# Antibody Fv variants against a HicB-like antitoxin

The target was a HicB-like antitoxin of toxin-antitoxin system domain-containing protein from Cyanobacteriota.

Target sequence: MNYRYSLLIQWSEEDKLYLVTLPEFAQLAMQPCSYGHSYEEAIANAQEAIAGYLEYCQEEGLTPPSPSSVAA

Starting Fv, numbered sequentially along each chain: VH: EVQLVQSGAEVKKPGESLKISCKGSGYTNTYVEIGWVRQMPGKGLEWMGIIYIRNSDTRYSPSFQGQVTISADKSITTAYLQWSSLKASDTAMYYCARRRKYFPKLRKFLWGQGTLVTVSS VL: DIVMTQTPLSSPVTLGQPASISCRSSQSLYGLIFRNSLSWLQQRPGQPPRLLIYEASNRASGVPDRFSGSGAGTDFTLKISRVEAEDVGVYYCMQTFQLPFTFGGGTKVEIK

Backbone model:
């Protein structure tokens, strides 16, 4: 799946992991949404987190956040 | 409307096998984890282990490792707890609990109704 | 394993009076990923556990506002501001900071 949400990946010295936040989800989800031992793993886990949340929204009749646009 | 429905009460003899189930109802999402909890008669709650439904990645409490098998069938959103040879000391109430894998706000456990297992000679 | 120590073991309370339950973890439950991953559960007589409080202080849906949670790190408290007859049961804290998840020993709340 190719989602269009923004990803912010930051190293956590406390957890020794790369943490992922989704800026569009700030009001709905606690940060971080996922993590990984590498950029690649953190991104893969973020995609899985997004997939799970979108299915949750379908089940509950919720509207997910819209992806951010880069201003035209 | 979202709930966990556990299989019915069981009366067994020592040495028999048993597989009890925990089925998700009102959702089809497989990005969920199912944990199993034992409550012996008159006692507190004990964490047994947890499984990620989507890939069957399973983690056991050390005291239950090798004592039970936790498994899943993601096609029907169901987790299982299984004994190959029951002991009288396995007599207890068994609860399943579900949480979503990601996003802290979604990771609240929803509890099943419990399955009473009685093992007596 | 993280050991969860609950006090008191029994809390007999007069109707309408407050109750306070303490939970202490053997190590900090604070982190960026699993910040204060401490829940409070209610188990009424003959019933399954029910989530009351998650992440130390957030009430679950449908939980009356007389229930409140506080604390961080290693020390957590559940308060019932005015105990009602329906609040009788056993209360457990549960840490979901790291596997295996662990529970406190339980606190029985009863009307005296």
């Amino acid at each position: 799946m190719n989602y269009r949400y923004s990803l912010l990946i930051q190293w956590s010295e406390e957890d020794k992991l790369y943490l992922v936040t989704l800026p569009e989800f700030a009001q709905l989800a606690m940060q971080p949404c996922s993590y990984g031992h590498s950029y690649e793993e953190a991104i893969a886990n973020a995609q899985e987190a997004i997939a799970g949340y979108l299915e949750y929204c379908q089940e509950e009749g919720l509207t997910p956040p819209s992806p951010s646009s880069v201003a035209a | 409307e979202v709930q966990l429905v556990q299989s019915g009460a069981e009366v067994k003899k020592p040495g028999e096998s048993l597989k009890i189930s925990c089925k998700g109802s009102g959702y089809t999402n497989t990005y969920v984890e199912i944990g199993w909890v034992r409550q012996m008669p008159g006692k507190g709650l004990e964490w047994m282990g947890i499984i990620y439904i989507r890939n069957s990645d399973t983690r056991y409490s050390p005291s239950f490792q090798g004592q039970v098998t936790i498994s899943a069938d993601k096609s029907i959103t169901t987790a299982y707890l299984q004994w190959s040879s029951l002991k009288a000391s396995d007599t207890a109430m068994y609860y399943c609990a579900r949480r979503r894998k990601y996003f802290p706000k979604l990771r609240k456990f929803l509890w099943g109704q419990g399955t009473l297992v009685t093992v007596s000679s | 394993d993280i050991v969860m120590t609950q006090t008191p073991l029994s809390s007999p309370v007069t109707l309408g009076q407050p109750a306070s339950i303490s939970c202490r973890s053997s190590q900090s439950l604070y982190g960026l990923i699993f910040r204060n991953s401490l829940s409070w559960l209610q188990q009424r007589p003959g019933q399954p556990p029910r989530l009351l409080i998650y992440e130390a202080s957030n009430r679950a849906s449908g939980v009356p506002d007389r229930f409140s949670g506080s604390g961080a790190g290693t020390d957590f408290t559940l308060k019932i501001s005015r105990v009602e007859a329906e609040d009788v049961g056993v209360y457990y804290c549960m840490q979901t900071f790291q596997l295996p998840f662990t529970f406190g020993g339980g606190t029985k709340v009863e009307i005296k």

All structures and binding effects described here were computed, and none was measured experimentally.

## Heavy-chain T28K/Y31L

This pair was predicted to be deleterious relative to the starting Fv, the first reference. Heavy-chain Tyr31 had rested on target helix residues Glu48, Ala51, Gly52 and Glu55, while heavy-chain Thr28 only grazed target Glu59. The mutant could not be placed reliably, so lost aromatic packing was only a possible cause.

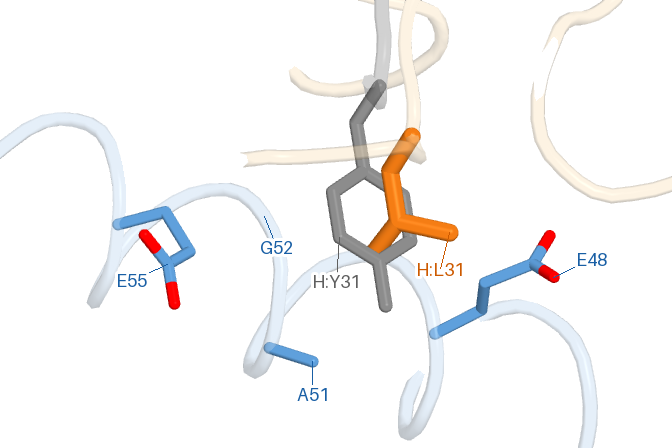
Heavy-chain Y31L beside target Glu48, Ala51, Gly52 and Glu55, with the old side chain gray, the new one orange and target residues blue. Only one of the repeated predictions is pictured each time, with dashes for its possible hydrogen bonds; the description keeps to bonds found in a majority of the models.

## Heavy-chain F103W

Predicted affinity increased, and this mutant became the reference. In CDR-H3, phenylalanine had occupied a largely hydrophobic pocket of target Leu22, Phe25, Cys33, Ala49 and Tyr53. Tryptophan kept those contacts, reached target Met30 and hydrogen-bonded to the Ala49 backbone, while its main chain paired with that of Cys33. The larger ring and its NH donor probably suited the pocket.

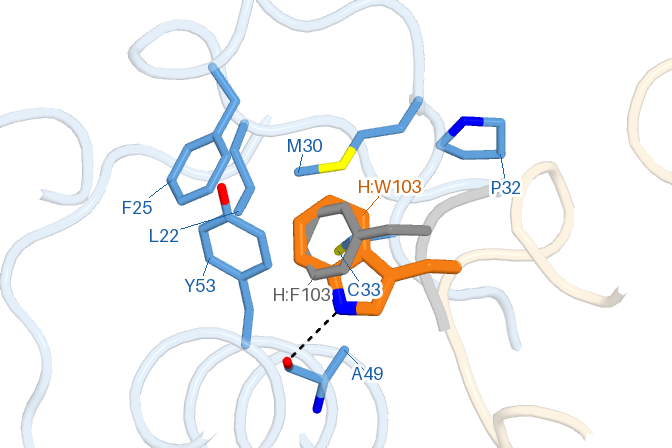
Heavy-chain F103W among target Leu22, Phe25, Met30, Cys33, Ala49 and Tyr53.

## Light-chain G31S

The mutation was predicted to be neutral and was not kept. Like glycine, serine at this CDR-L1 position only brushed target Glu14 and Asp15.

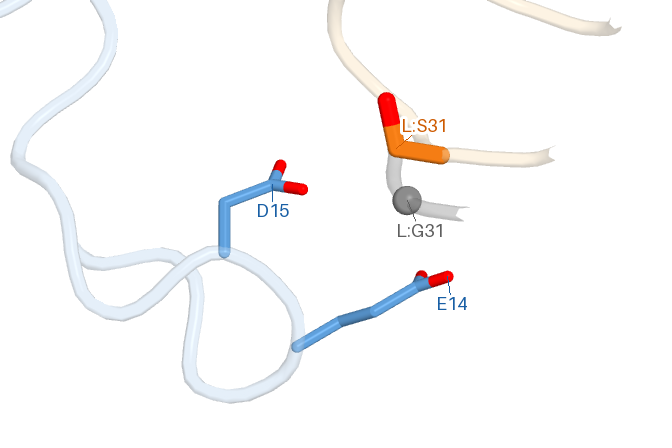
Light-chain G31S near target Glu14 and Asp15.

## Heavy-chain N29G

Predicted affinity was essentially unchanged, and the reference stood. The CDR-H1 asparagine's hydrogen bonds to target Gly52 and Glu59 disappeared. In apparent compensation, heavy-chain Val2 and Tyr27 settled against Glu59, and the heavy-chain Thr30 backbone bonded to target Glu55.

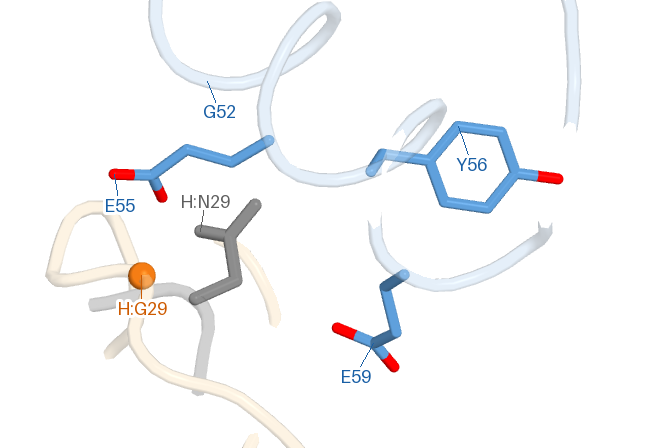
Heavy-chain N29G with target Gly52, Glu55, Tyr56 and Glu59.

## Light-chain I33H/F34N

Together these mutations were expected to reduce affinity sharply. Isoleucine had contacted target Asp15, Leu19, Pro32 and Tyr35, and phenylalanine had also lain against Tyr35. Histidine instead met target Met30, Gln31 and Pro32, while asparagine found no lasting partner. Losing the nonpolar cover over Leu19 and Tyr35 was a plausible cost.

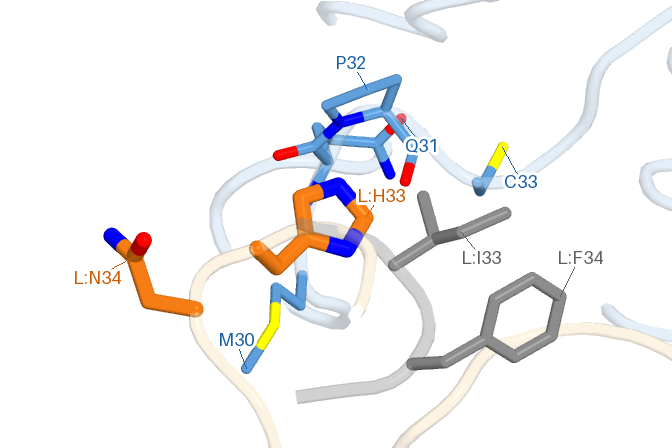
Light-chain I33H/F34N near target Met30, Gln31, Pro32 and Cys33, with the old binder superimposed on the new pose.

## Heavy-chain W103Y with light-chain L32R

Predicted affinity decreased greatly. The tryptophan had filled the hydrophobic pocket, and the leucine had touched target Leu19. More polar replacements may have suited these sites poorly, but no dependable model of the complex was obtained.

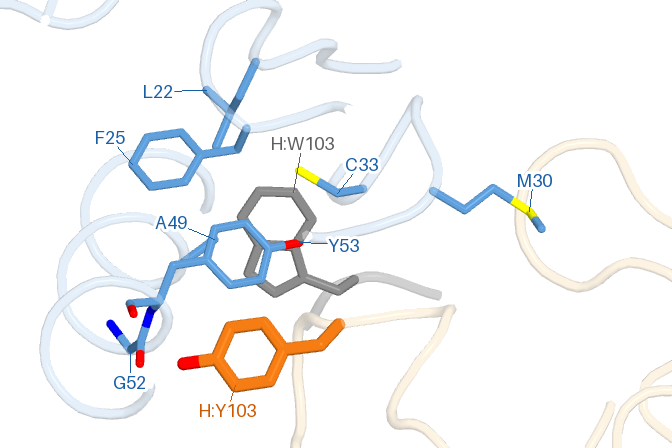
Heavy-chain W103Y among target Leu22, Phe25, Met30, Cys33, Ala49 and Tyr53.

## Heavy-chain L106Y

This CDR-H3 mutation was predicted to be deleterious. Leucine had leaned on target Met30, whereas tyrosine held no stable contact, suggesting that the bulkier ring did not fit there.

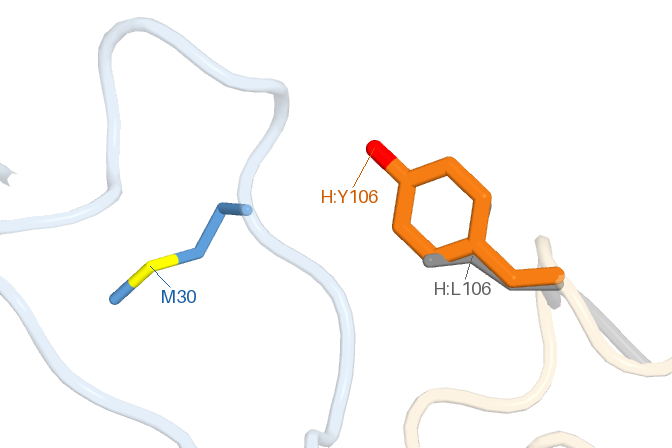
Heavy-chain L106Y beside target Met30.

## Heavy-chain Y31F with light-chain Y30R

The combination was predicted to be neutral and was set aside. Phenylalanine covered the same stretch of target helix as heavy-chain Tyr31, so the hydroxyl appeared dispensable. The light-chain arginine only skimmed target Glu14, against which tyrosine had packed, and formed no salt bridge.

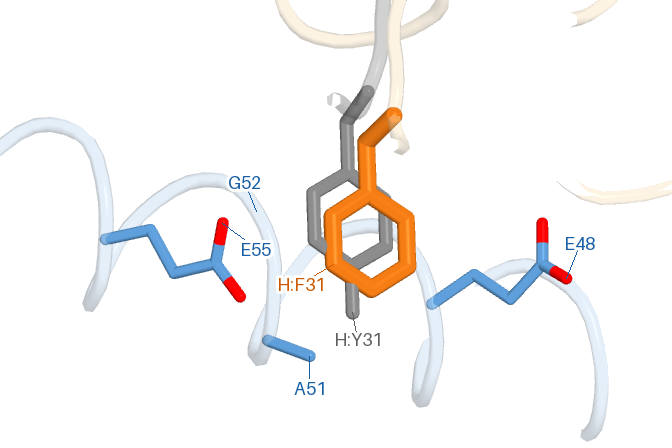
Heavy-chain Y31F against target Glu48, Ala51, Gly52 and Glu55.

## Heavy-chain N29G with light-chain I33A

This pair was expected to enhance affinity, and both mutations entered the reference. Glycine reproduced the earlier rearrangement around target Glu55 and Glu59. Alanine gave up isoleucine's packing but kept the main-chain hydrogen bond to target Asp15. Because N29G alone had been neutral, the gain pointed to I33A, by itself or in concert with glycine. The contacts did not explain why less packing helped.

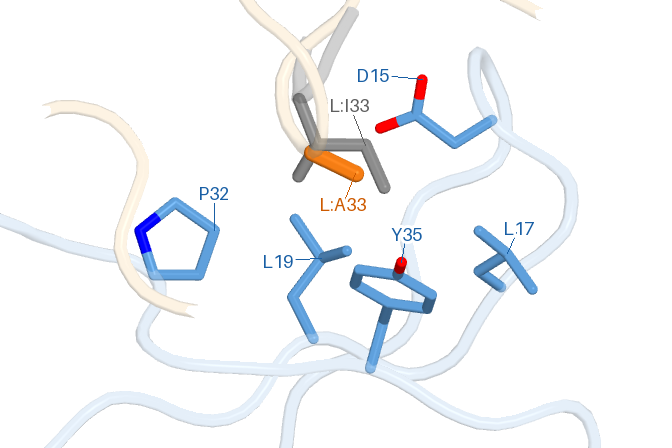
Light-chain I33A with target Asp15, Leu17, Leu19, Pro32 and Tyr35.

## Heavy-chain R100I

A large decrease in predicted affinity followed. This CDR-H3 arginine had formed salt bridges with target Glu55 and Glu59, lain against Tyr56 and hydrogen-bonded to the Gly52 backbone. Isoleucine preserved none of this, the pose shifted, and heavy-chain Arg98 lost its own bridge to Glu59. The long cationic side chain seemed to anchor the Fv on the acidic helix.

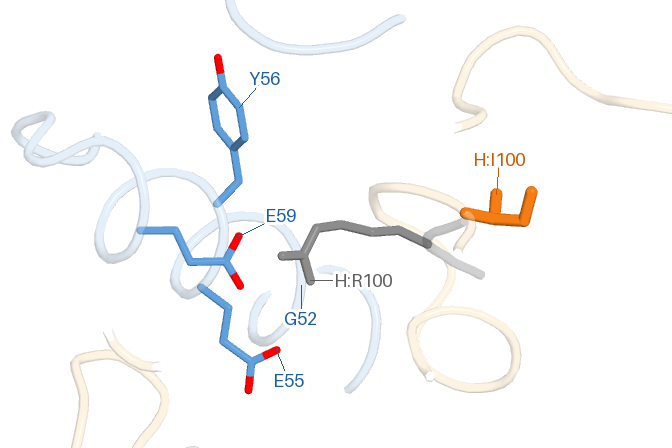
Heavy-chain R100I facing target Gly52, Glu55, Tyr56 and Glu59.

## Heavy-chain R100I with light-chain L32G

This mutant was predicted to be strongly deleterious. It lacked both the arginine and the leucine that had touched target Leu19, and its binding mode was uncertain. R100I alone had caused a large loss, so the effect of glycine could not be judged.

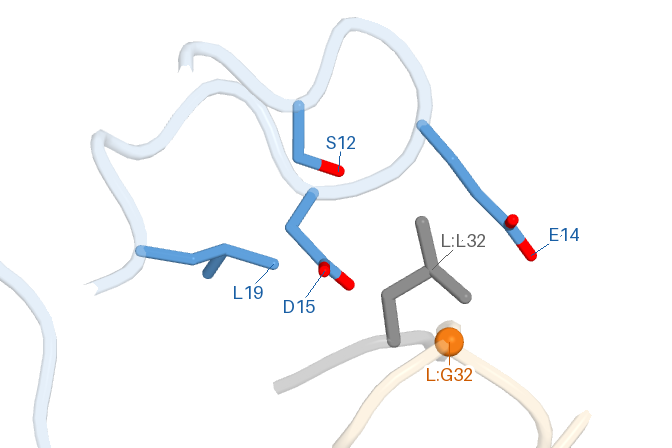
Light-chain L32G near target Ser12, Glu14, Asp15 and Leu19, with the mutant superimposed on the earlier design's pose.

## Light-chain F34W

Predicted affinity decreased. Phenylalanine had contacted target Leu17 and Tyr35, but tryptophan retained only Tyr35. Heavy-chain Arg100 also lost its bonds to target Gly52 and Glu55, hinting that the larger ring disturbed the seating of the Fv.

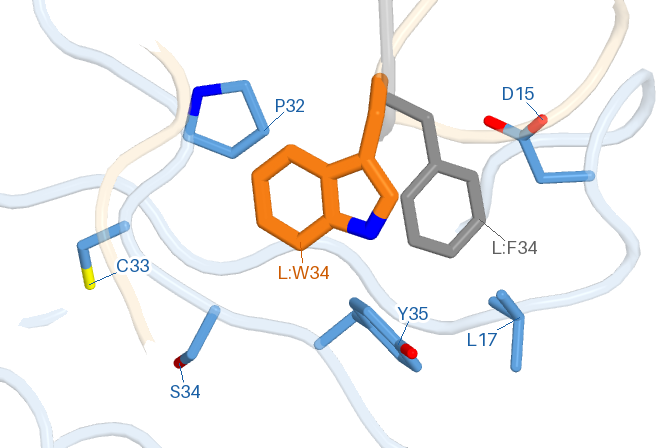
Light-chain F34W beside target Asp15, Leu17, Pro32 and Tyr35.

## Heavy-chain R100N/L106V

These mutations were expected to reduce affinity severely. Asparagine, polar but short and uncharged, replaced none of arginine's contacts. Valine still reached target Met30 but lost leucine's hold on target Tyr53 and Tyr56. The result fitted a need for arginine, although valine may have contributed.

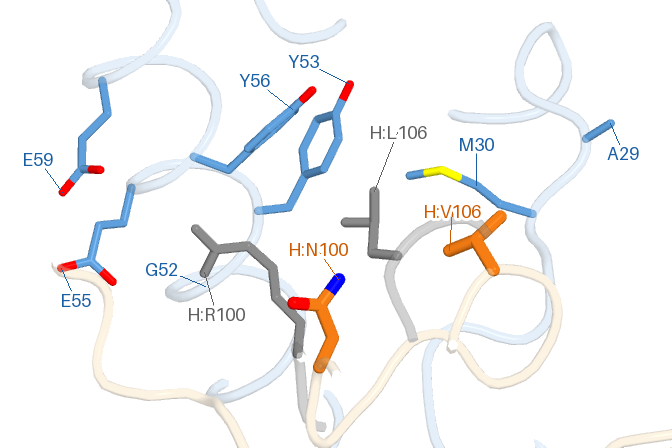
Heavy-chain R100N/L106V with target Met30, Tyr53, Glu55, Tyr56 and Glu59.

## Heavy-chain W103F with light-chain L32S

Predicted affinity stayed about level, leaving the reference in place. Phenylalanine kept the pocket contacts except the hydrogen bond to target Ala49. Serine exchanged leucine's packing on target Leu19 for a hydrogen bond to target Glu14. Given tryptophan's earlier advantage, the two effects may have offset each other.

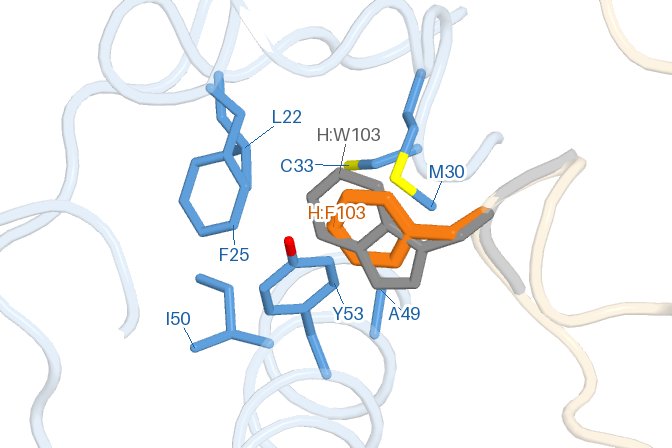
Heavy-chain W103F among target Leu22, Phe25, Met30, Cys33, Ala49 and Tyr53.

## Heavy-chain W103L with light-chain A33V

The pair was predicted to be highly deleterious. No trustworthy pose emerged to show the new contacts. Leucine may have underfilled the pocket that both tryptophan and phenylalanine had occupied, though a penalty from valine near target Asp15 could not be excluded.

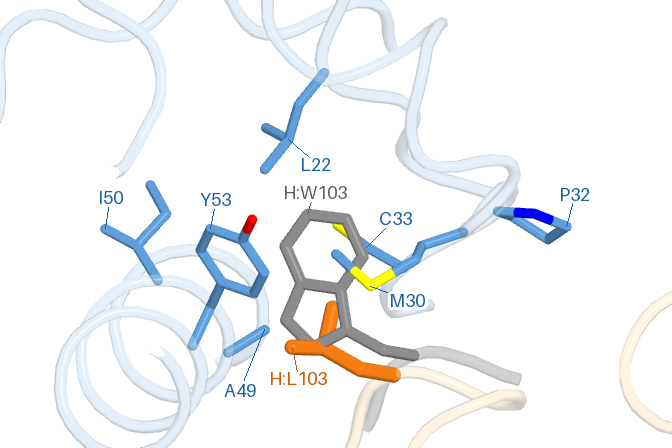
Heavy-chain W103L among target Leu22, Met30, Cys33, Ala49 and Tyr53.

## Heavy-chain G29S with light-chain G31K

No appreciable change in affinity was predicted, and neither mutation was retained. Where the glycines had made only glancing contact, serine hydrogen-bonded to target Glu55 and lysine to the target Asp15 backbone. Heavy-chain Val2, Tyr27 and Thr30 lost their helix contacts, perhaps cancelling those gains.

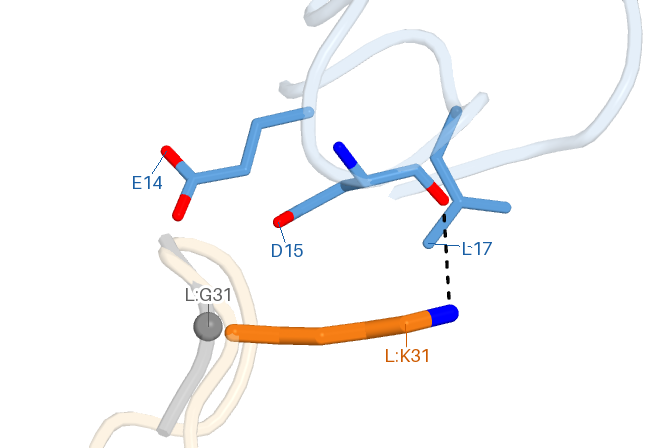
Light-chain G31K near target Glu14, Asp15 and Leu17.

## Heavy-chain R98K/P104L

This CDR-H3 pair was expected to reduce affinity. Lysine kept the charge but not arginine's salt bridge to target Glu59. Leucine traded proline's packing on target Met30 for packing on Pro32 and Tyr35 and main-chain bonds to Met30 and Pro32. Heavy-chain Thr30 and Tyr31 lost their bonds to target Glu55, so losses along the helix may have outweighed the new contacts.

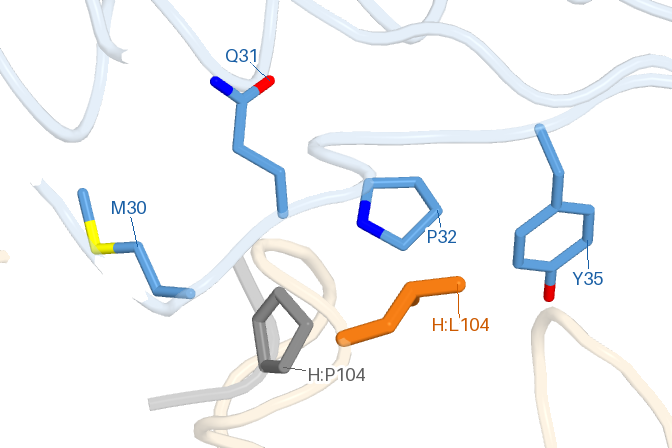
Heavy-chain P104L beside target Met30, Gln31, Pro32 and Tyr35.

## Heavy-chain Y52D with light-chain G31S

These mutations were predicted to be beneficial, and both were carried forward. In CDR-H2, aspartate replaced tyrosine's hydrogen bond to target Glu48 with a nearby like charge, normally unfavorable. However, heavy-chain Arg54 and Lys101 now formed salt bridges with Glu48, possibly positioned by the aspartate. Serine hydrogen-bonded to target Asp15, while light-chain Leu32 left target Leu19 and gained a main-chain bond to target Glu14. G31S had been neutral in an earlier reference but had made no such bond there, so neither mutation could take sole credit.

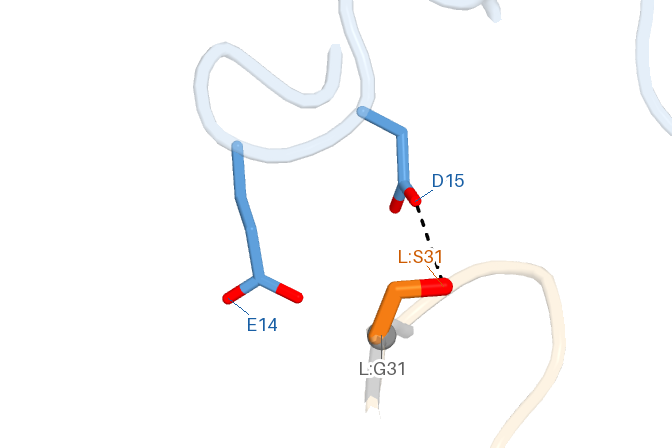
Light-chain G31S with target Glu14 and Asp15.

## Heavy-chain N29G/Y52D/F103W with light-chain G31S/I33A

This last reference was the best design overall, with a large increase in predicted affinity over the start and a confidently modelled interface.

Final sequence: VH: EVQLVQSGAEVKKPGESLKISCKGSGYTGTYVEIGWVRQMPGKGLEWMGIIDIRNSDTRYSPSFQGQVTISADKSITTAYLQWSSLKASDTAMYYCARRRKYWPKLRKFLWGQGTLVTVSS VL: DIVMTQTPLSSPVTLGQPASISCRSSQSLYSLAFRNSLSWLQQRPGQPPRLLIYEASNRASGVPDRFSGSGAGTDFTLKISRVEAEDVGVYYCMQTFQLPFTFGGGTKVEIK

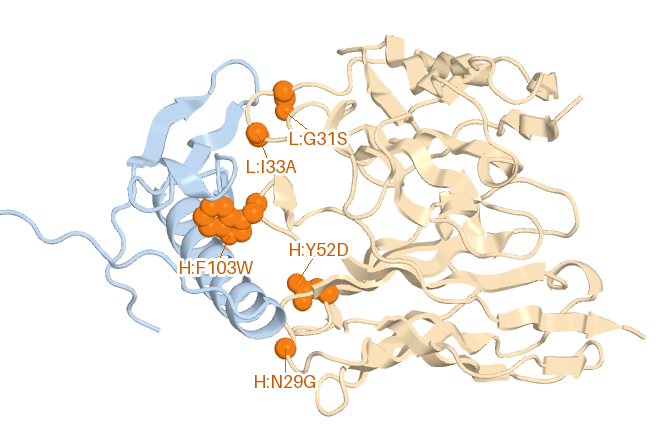
The whole final complex, with the target pale blue, the binder pale orange and side chains that differ from the start as orange spheres.

## What the target asked of a binder

The predictions favored a large aromatic at heavy-chain 103, preferably tryptophan, in the pocket around target Leu22, Phe25, Ala49 and Tyr53. They also favored positive charge along the acidic helix: heavy-chain Arg100, supported by Arg98, at target Glu55 and Glu59, and heavy-chain Arg54 and Lys101 at target Glu48, with aspartate at heavy-chain 52. An aromatic ring at heavy-chain 31 and leucine at 106 supplied further packing, as did the unmutated heavy-chain Tyr102.

In the light chain, the preferred arrangement combined small residues at 31 and 33, hydrogen bonds to target Glu14 and Asp15, and phenylalanine at 34 against target Leu17 and Tyr35.

The predictions argued against replacing heavy-chain Arg100 with an uncharged residue and against enlarging heavy-chain Leu106 or light-chain Phe34. On the weaker evidence of paired mutations, they also disfavored leucine or tyrosine at heavy-chain 103 and polar residues at light-chain 33 and 34.